Side-chain swaps in a nanobody against a lactococcin 972 family bacteriocin

The target was a lactococcin 972 family bacteriocin, or possibly one domain of it: MKIKTLVAAAVVGVAALMPSASQAATAATGGFYWSPDGGAQSASLNDPRSGHCYTLRGTHPPFYAMNATDRTARYYSSAGCSGYRGSVAPGMSGNVTRYVKFG

The starting binder was a 122-residue nanobody (VHH): QVQLVESGGGLVQAGASLRLSCAASGSFSWDDILQIGWYRQAPGKQRELVAAINPRARKINYADSVKGRFTISRDRAKNMVYLQMNSLKPEDTAVYYCNFFSLIRGRFNNSWGQGTQVTVSS

The two are predicted to dock like this:
């Protein structure tokens, strides 16, 4: 007996109340801060858009970051935010890659 | 350096109210603060954000589990931060921590209090 058939028939027809792809309602609230070079300077994103892939400026990733937004910050190995690597919950800090998405 | 001391915790019954206070002392400027937060940690659980003020963004955020029941506020003149907790539930039982996350001379600084215990009995 093989269990290799679960092709996820993800029926995405239930879009009632799902927000559309672009929205003011899908922005995070607050600031996301990081250390771009590991030194004295800091950088920030304010009220970052949900679902948008940000490429963080800086010379030496991973960057120490503080997620002072109300959304989870997910970070990825590749440009365009592919290759999920981890997350920083709201109000928490951690080391992130260059590519970060909120939501 | 800022020092944070929480107070106002205790043992109360479900449905009660408590007001937590966080006294900030030492040398700091409110303009350096990026986030002022109340966090909590229940036994066996990870520390979680409960409520935060983000002064530069002029935003206040709450965890979904406390929205409508808890209110964060501050008194800048007295260097106090407060958490008003109404309609307390047993699941609010935790150690509550005050936290300042700051940017000082380009460096990040996290300051934590030692916490105050809140216990809500059914």
């Amino acid at each position: 007996m093989k269990i290799k058939t679960l092709v996820a028939a993800a029926v995405v027809g239930v879009a009632a109340l799902m927000p559309s792809a672009s929205q003011a309602a899908t922005a995070a609230t607050g600031g996301f801060y990081w250390s771009p070079d590991g030194g004295a300077q800091s950088a920030s994103l304010n009220d970052p858009r949900s679902g948008h892939c940000y490429t963080l400026r800086g010379t030496h990733p991973p960057f120490y970051a503080m997620n002072a937004t109300d959304r989870t910050a997910r970070y990825y190995s590749s440009a365009g935010c592919s290759g999920y690597r981890g997350s920083v919950a709201p109000g928490m800090s951690g080391n992130v890659t260059r590519y970060v998405k909120f939501g | 350096q800022v020092q944070l001391v929480e107070s106002g915790g205790g043992l109360v019954q479900a449905g009660a109210s408590l007001r937590l206070s966080c006294a900030a002392s030492g040398s700091f400027s409110w303009d350096d603060i990026l986030q002022i937060g109340w966090y909590r940690q229940a036994p066996g659980k990870q520390r979680e954000l409960v409520a935060a003020i983000n002064p530069r963004a002029r935003k206040i955020n709450y965890a979904d589990s406390v929205k409508g029941r808890f209110t964060i506020s501050r008194d800048r003149a007295k260097n106090m931060v407060y958490l008003q907790m109404n309609s307390l539930k047993p699941e609010d039982t935790a150690v509550y921590y005050c936290n300042f996350f700051s940017l000082i001379r380009g460096r990040f600084n996290n300051s934590w209090g030692q916490g105050t215990q809140v216990t809500v009995s059914s």

The site combined target strand residues, including Y33, W34, Y64, M66, G91 and M92, with loop residues such as T29, G30, S42, D47 and A68. Numbering is sequential along each chain and follows no antibody scheme. All structures and binding effects here were computed, not measured in a lab.

In the starting model, the binder's CDR3 placed F101 against target M66, and F108 against target Y33, W34, S35, S42 and Y64. Binder L34 in CDR1 rested on target Y33, framework Y39 lay against target G91, and K59 in CDR2 formed a salt bridge with target D47. Each candidate was made from the running best, initially this design, and every swap was in the binder.

In silico, F101V lowered affinity for the target. The phenylalanine had leaned on target M66, whereas the valine variant could not be placed reliably, leaving no new contacts to compare. A short, branched side chain may have been unable to cover the same surface. The starting design stayed the running best.

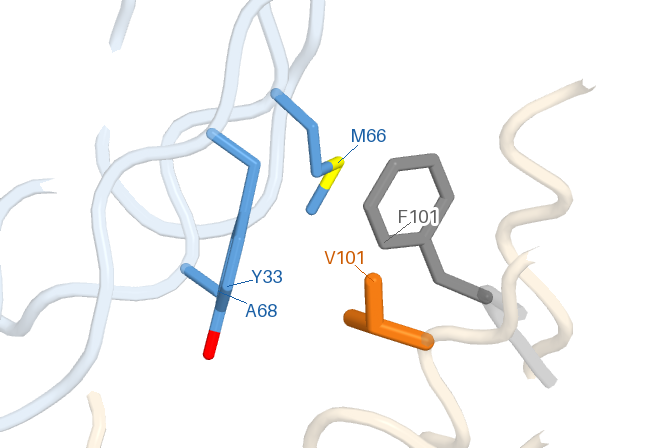
F101V near target Y33, M66 and A68, with the old side chain in gray, the new one in orange and target residues in blue. These views use one predicted model apiece and draw its polar contacts as dashes; the text follows the consensus of the predictions, so the two can differ.

Predicted affinity for the F108L variant went up sharply. Leucine kept the contacts with target Y33, W34, S42 and Y64, gave up S35 and reached M66. The binder shifted, bringing its Y39 and F101 against target M92 and letting its N54 hydrogen-bond to the backbone of target A68, though K59 lost its salt bridge. The smaller hydrophobe probably let the whole binder settle more comfortably on this aromatic patch. F108L was carried forward.

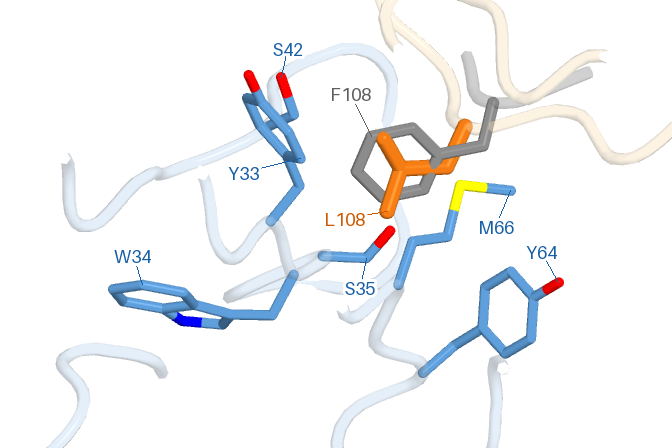
F108L among target Y33, W34, S35, S42, Y64 and M66.

Against the target, the form with Q35L and A57L was predicted to perform better than the running best. In CDR1, L35 sat on target A68 as the glutamine had, while in CDR2, L57 settled onto target G30, which alanine had only grazed. Hydrogen bonds from binder N54 and R107 to the target backbone were lost. Extra nonpolar contact with these small residues may have outweighed that cost, but neither swap could be credited separately. Both were kept.

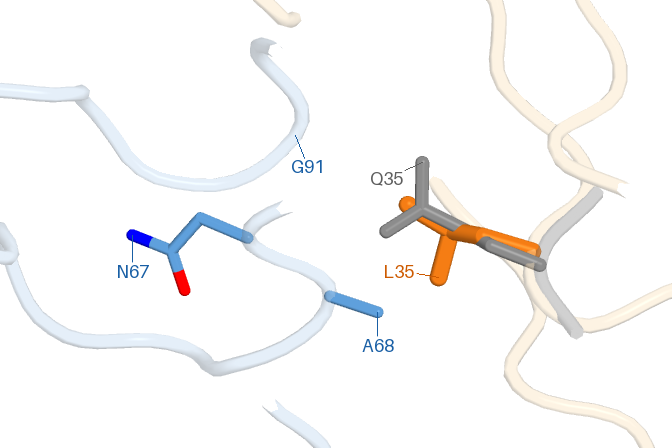
Q35L beside target N67, A68 and G91.

The next candidate carried N54D, and the predicted outcome for binding was a decline. Asparagine had lightly brushed target G30, G31 and A68. Aspartate hydrogen-bonded to target Y33, and binder R56 also engaged Y33 and target S44. Meanwhile, binder F101 lost target G91 and M92, and L108 lost Y33. The new polar contacts apparently did not repay the lost packing, and the swap was dropped.

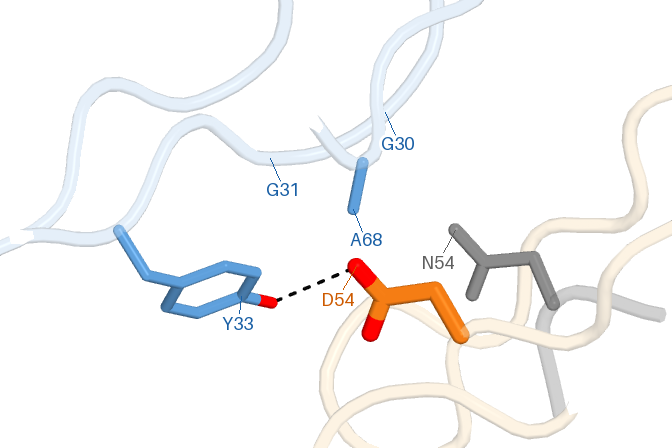
N54D with target G30, G31, Y33 and A68.

Where F101Y and G106R were made together, modelled affinity fell steeply. F101 had by now spanned target M66, A68, G91 and M92, but tyrosine held only M66. G106 had formed a backbone-to-backbone hydrogen bond with target S42, whereas arginine merely skimmed target A40 and Q41. Binder L108 also came off M66. Either swap could have done the damage, and neither was kept.

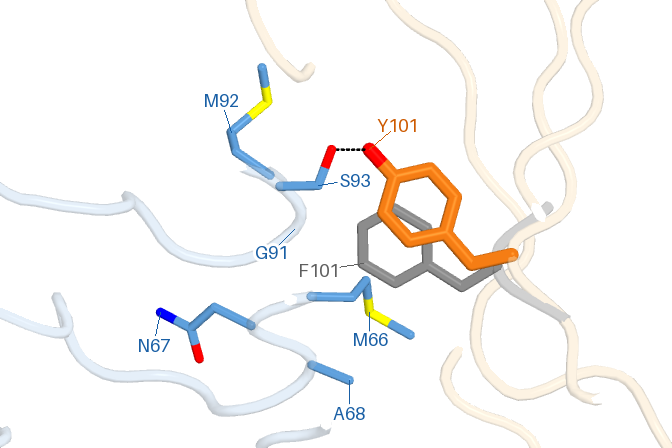
F101Y near target M66, A68, G91 and M92.

In silico, F101I with N109H greatly lowered affinity. In the running best, F101 covered the patch around target M66, a residue that N109 only just reached. The variant gave no trustworthy binding arrangement, so contacts could not explain the loss. It resembled the result with valine, another beta-branched residue, although N109H may have contributed. The pair was discarded.

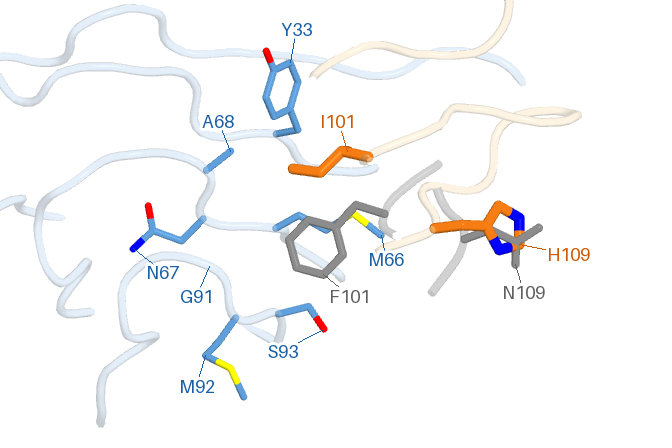
F101I and N109H with target Y33, M66, A68, G91, M92 and S93.

Predicted affinity for the K59R variant stayed about the same. Arginine lay against target T29 as lysine had, and added a salt bridge to target D47. Such bridges often gain little because both charges must shed water to pair up, which may have applied here. The running best kept its lysine.

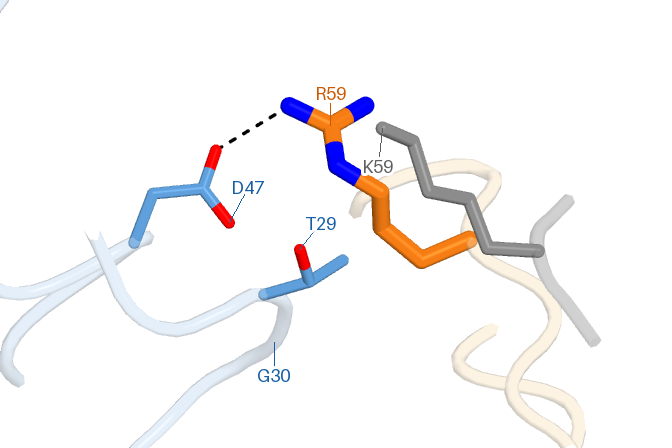
K59R beside target T29, G30 and D47.

The form with F101Y alone performed far worse than the running best in the predictions. Tyrosine again kept target M66 while losing A68, G91 and M92, and binder N110 lost its hydrogen bond to target S93. This swap was therefore enough for a large loss without G106R. Tyrosine differs only by a hydroxyl, which suggested that this largely nonpolar patch lacked either room or a partner for it. F101 stayed.

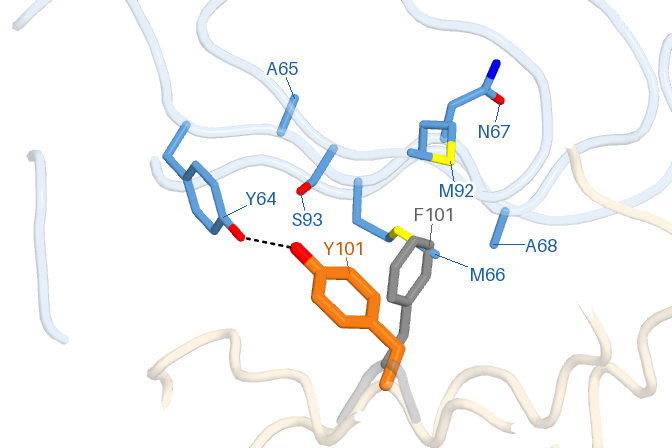
F101Y with target Y64, M66, A68, M92 and S93.

Another candidate combined F101H and R107H, and the computed outcome was a large decline in binding. Histidine at 101 retained only target M66. In CDR3, R107 had rested on target G39, while its replacement made just a glancing contact with target Y64. A smaller, more polar ring plausibly suited the patch under 101 poorly, but the two effects could not be separated. Both swaps were left behind.

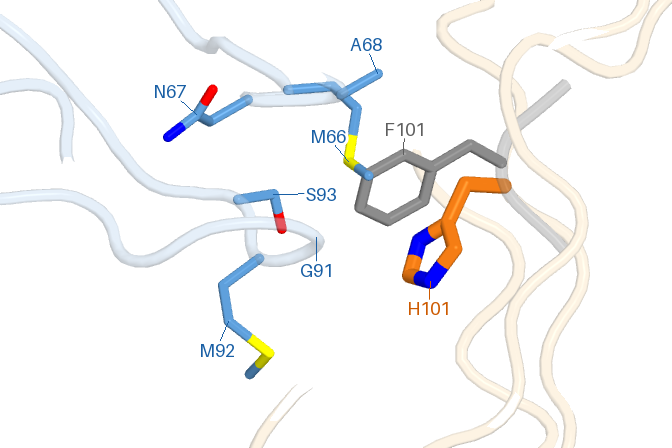
F101H near target M66, A68, G91 and M92.

Where F101I and R105G were made, predicted affinity dropped a long way. R105 had been only at the edge of target A40, in contrast to the broad contact of F101, and the variant could not be positioned with confidence. Both candidates containing F101I had now ended this way, which cast suspicion on isoleucine without isolating it. The running best was unchanged.

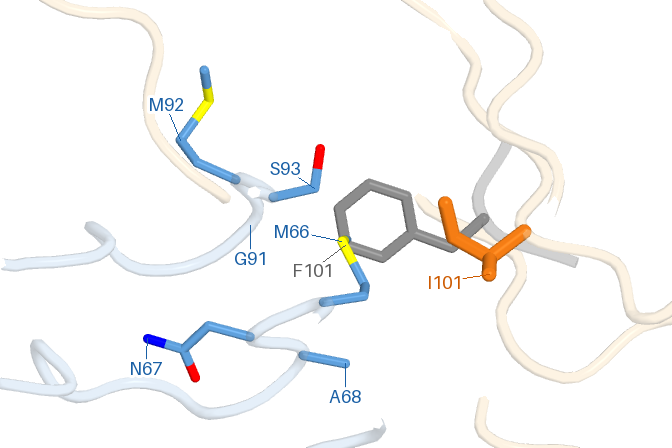
F101I near target M66, N67, A68, G91 and M92.

In silico, G106Q reduced affinity for the target. The glycine's backbone hydrogen bond with target S42 gave way to faint contacts along target G39 to S42, and a new hydrogen bond from binder N110 to target Y64 did not compensate. Arginine at 106 had also lacked the backbone bond, so glycine probably allowed a close approach or a loop shape that larger residues hindered. G106 was retained.

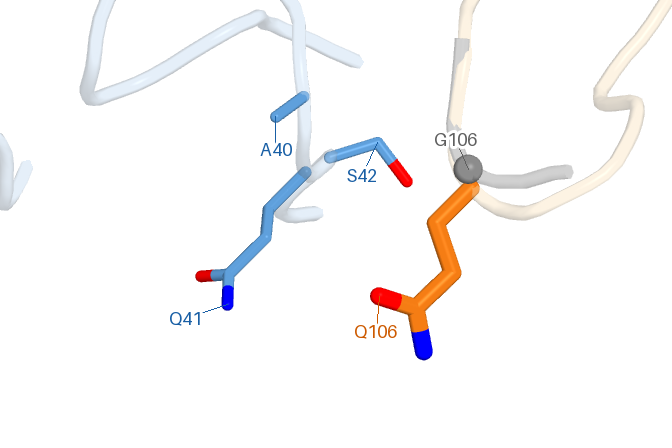
G106Q beside target A40, Q41 and S42.

Predicted affinity for the R105V variant went down. Both side chains scarcely reached target A40, and binder N110 gained a hydrogen bond to target Y64, so the contacts did not explain the decline. An effect on charge or CDR3 shape was possible. The swap was not kept.

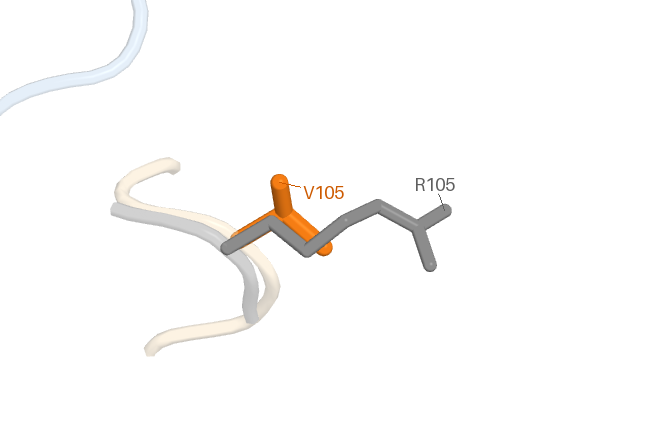
R105V, with no target residue close enough to be drawn.

Against the target, the form with N54V and F101L was modelled as binding less well than the running best. V54 stayed in loose contact with the target, much as asparagine had. L101 touched target Y33 and M66 but left A68, G91 and M92. Binder L35, L57 and N61 picked up contacts, while L108 lost target M66 and N110 lost its bond to target S93. Leucine may have been an incomplete substitute for the flat ring, though N54V could have shared the blame. Neither was carried forward.

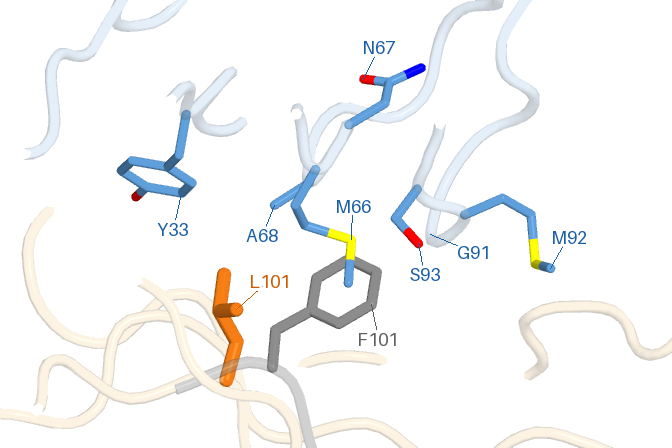
F101L with target Y33, M66, A68, G91 and M92.

The binder was then given N54M, and the predicted outcome was a steep decline in binding. Methionine pressed on target G30 and A68, which asparagine had only brushed. The binder moved, however, taking its K59 off target T29 and its F101 off target G91 and M92. As with aspartate, a firmer local contact seemed to come at the expense of packing at 101. N54 stayed.

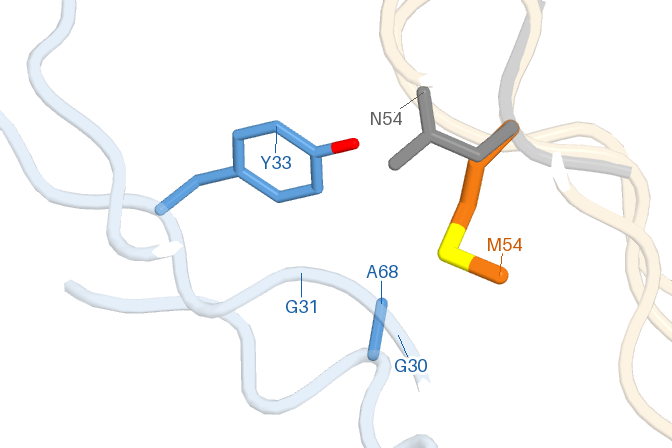
N54M near target G30, G31, Y33 and A68, with the old binder laid onto the new pose.

Where L108W was made, computed affinity fell sharply. Tryptophan kept target W34, S42 and Y64 and added a hydrogen bond to S35, but lost Y33 and M66. The binder shifted and gained some contacts elsewhere, while its Y39 lost a hydrogen bond to the backbone of target G91 and contact with M92, and its L57 left target G30. Since leucine had also beaten phenylalanine, a bulky ring here probably kept the rest of the interface from seating well. L108 was retained.

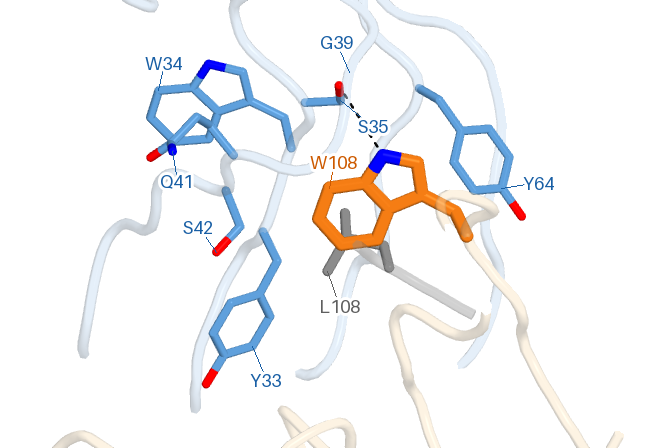
L108W among target Y33, W34, S35, S42 and Y64.

In silico, L57W greatly raised affinity for the target. Leucine had rested only on target G30, whereas tryptophan spread across T29, G30, G31, N46 and D47 and hydrogen-bonded to D47. Binder N54 also regained its bond to the backbone of target A68. Adjacent glycines leave the backbone exposed, which likely suited a broad, flat ring with a hydrogen-bond donor on its edge. This candidate became the running best.

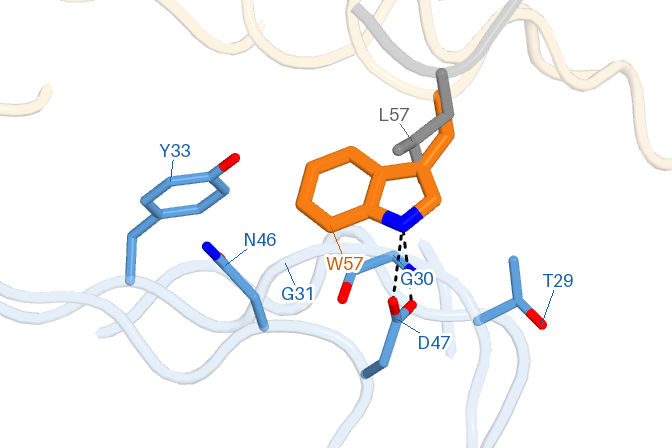
L57W with target T29, G30, G31, N46 and D47.

The best design overall carried Q35L, A57W (by way of leucine) and F108L. It was predicted to bind far better than the start, with a confidently modelled interface.

Its sequence was: QVQLVESGGGLVQAGASLRLSCAASGSFSWDDILLIGWYRQAPGKQRELVAAINPRWRKINYADSVKGRFTISRDRAKNMVYLQMNSLKPEDTAVYYCNFFSLIRGRLNNSWGQGTQVTVSS

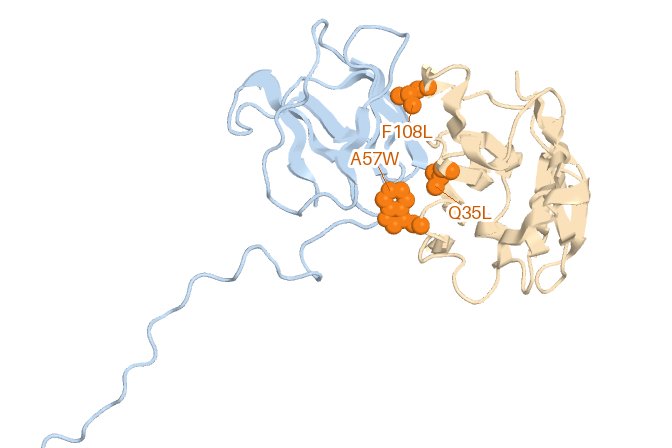
The whole final complex, with the target in pale blue, the binder in pale orange and the side chains that differ from the start as orange spheres.

For this target, the predictions favored a hydrophobic interface with a particular shape at each main binder position. They preferred phenylalanine at 101 over target M66, A68, G91 and M92, a compact leucine at 108 among target Y33, W34, Y64 and M66, and tryptophan at 57 across the glycines beside target D47. Leucine at 35 fitted against target A68, though its own contribution was never isolated. Around these, the favored design hydrogen-bonded to the target backbone through binder Y39, N54, G106 and R107, and to target S93 through N110.

The predictions disfavored every candidate that replaced F101, whether with a polar ring or an aliphatic side chain. They also went against aromatic bulk at 108, aspartate or methionine at 54, giving up glycine at 106, and valine at 105. An extra salt bridge at 59 made no clear difference, and new contacts were generally a poor trade when they loosened the modelled packing of F101 or L108.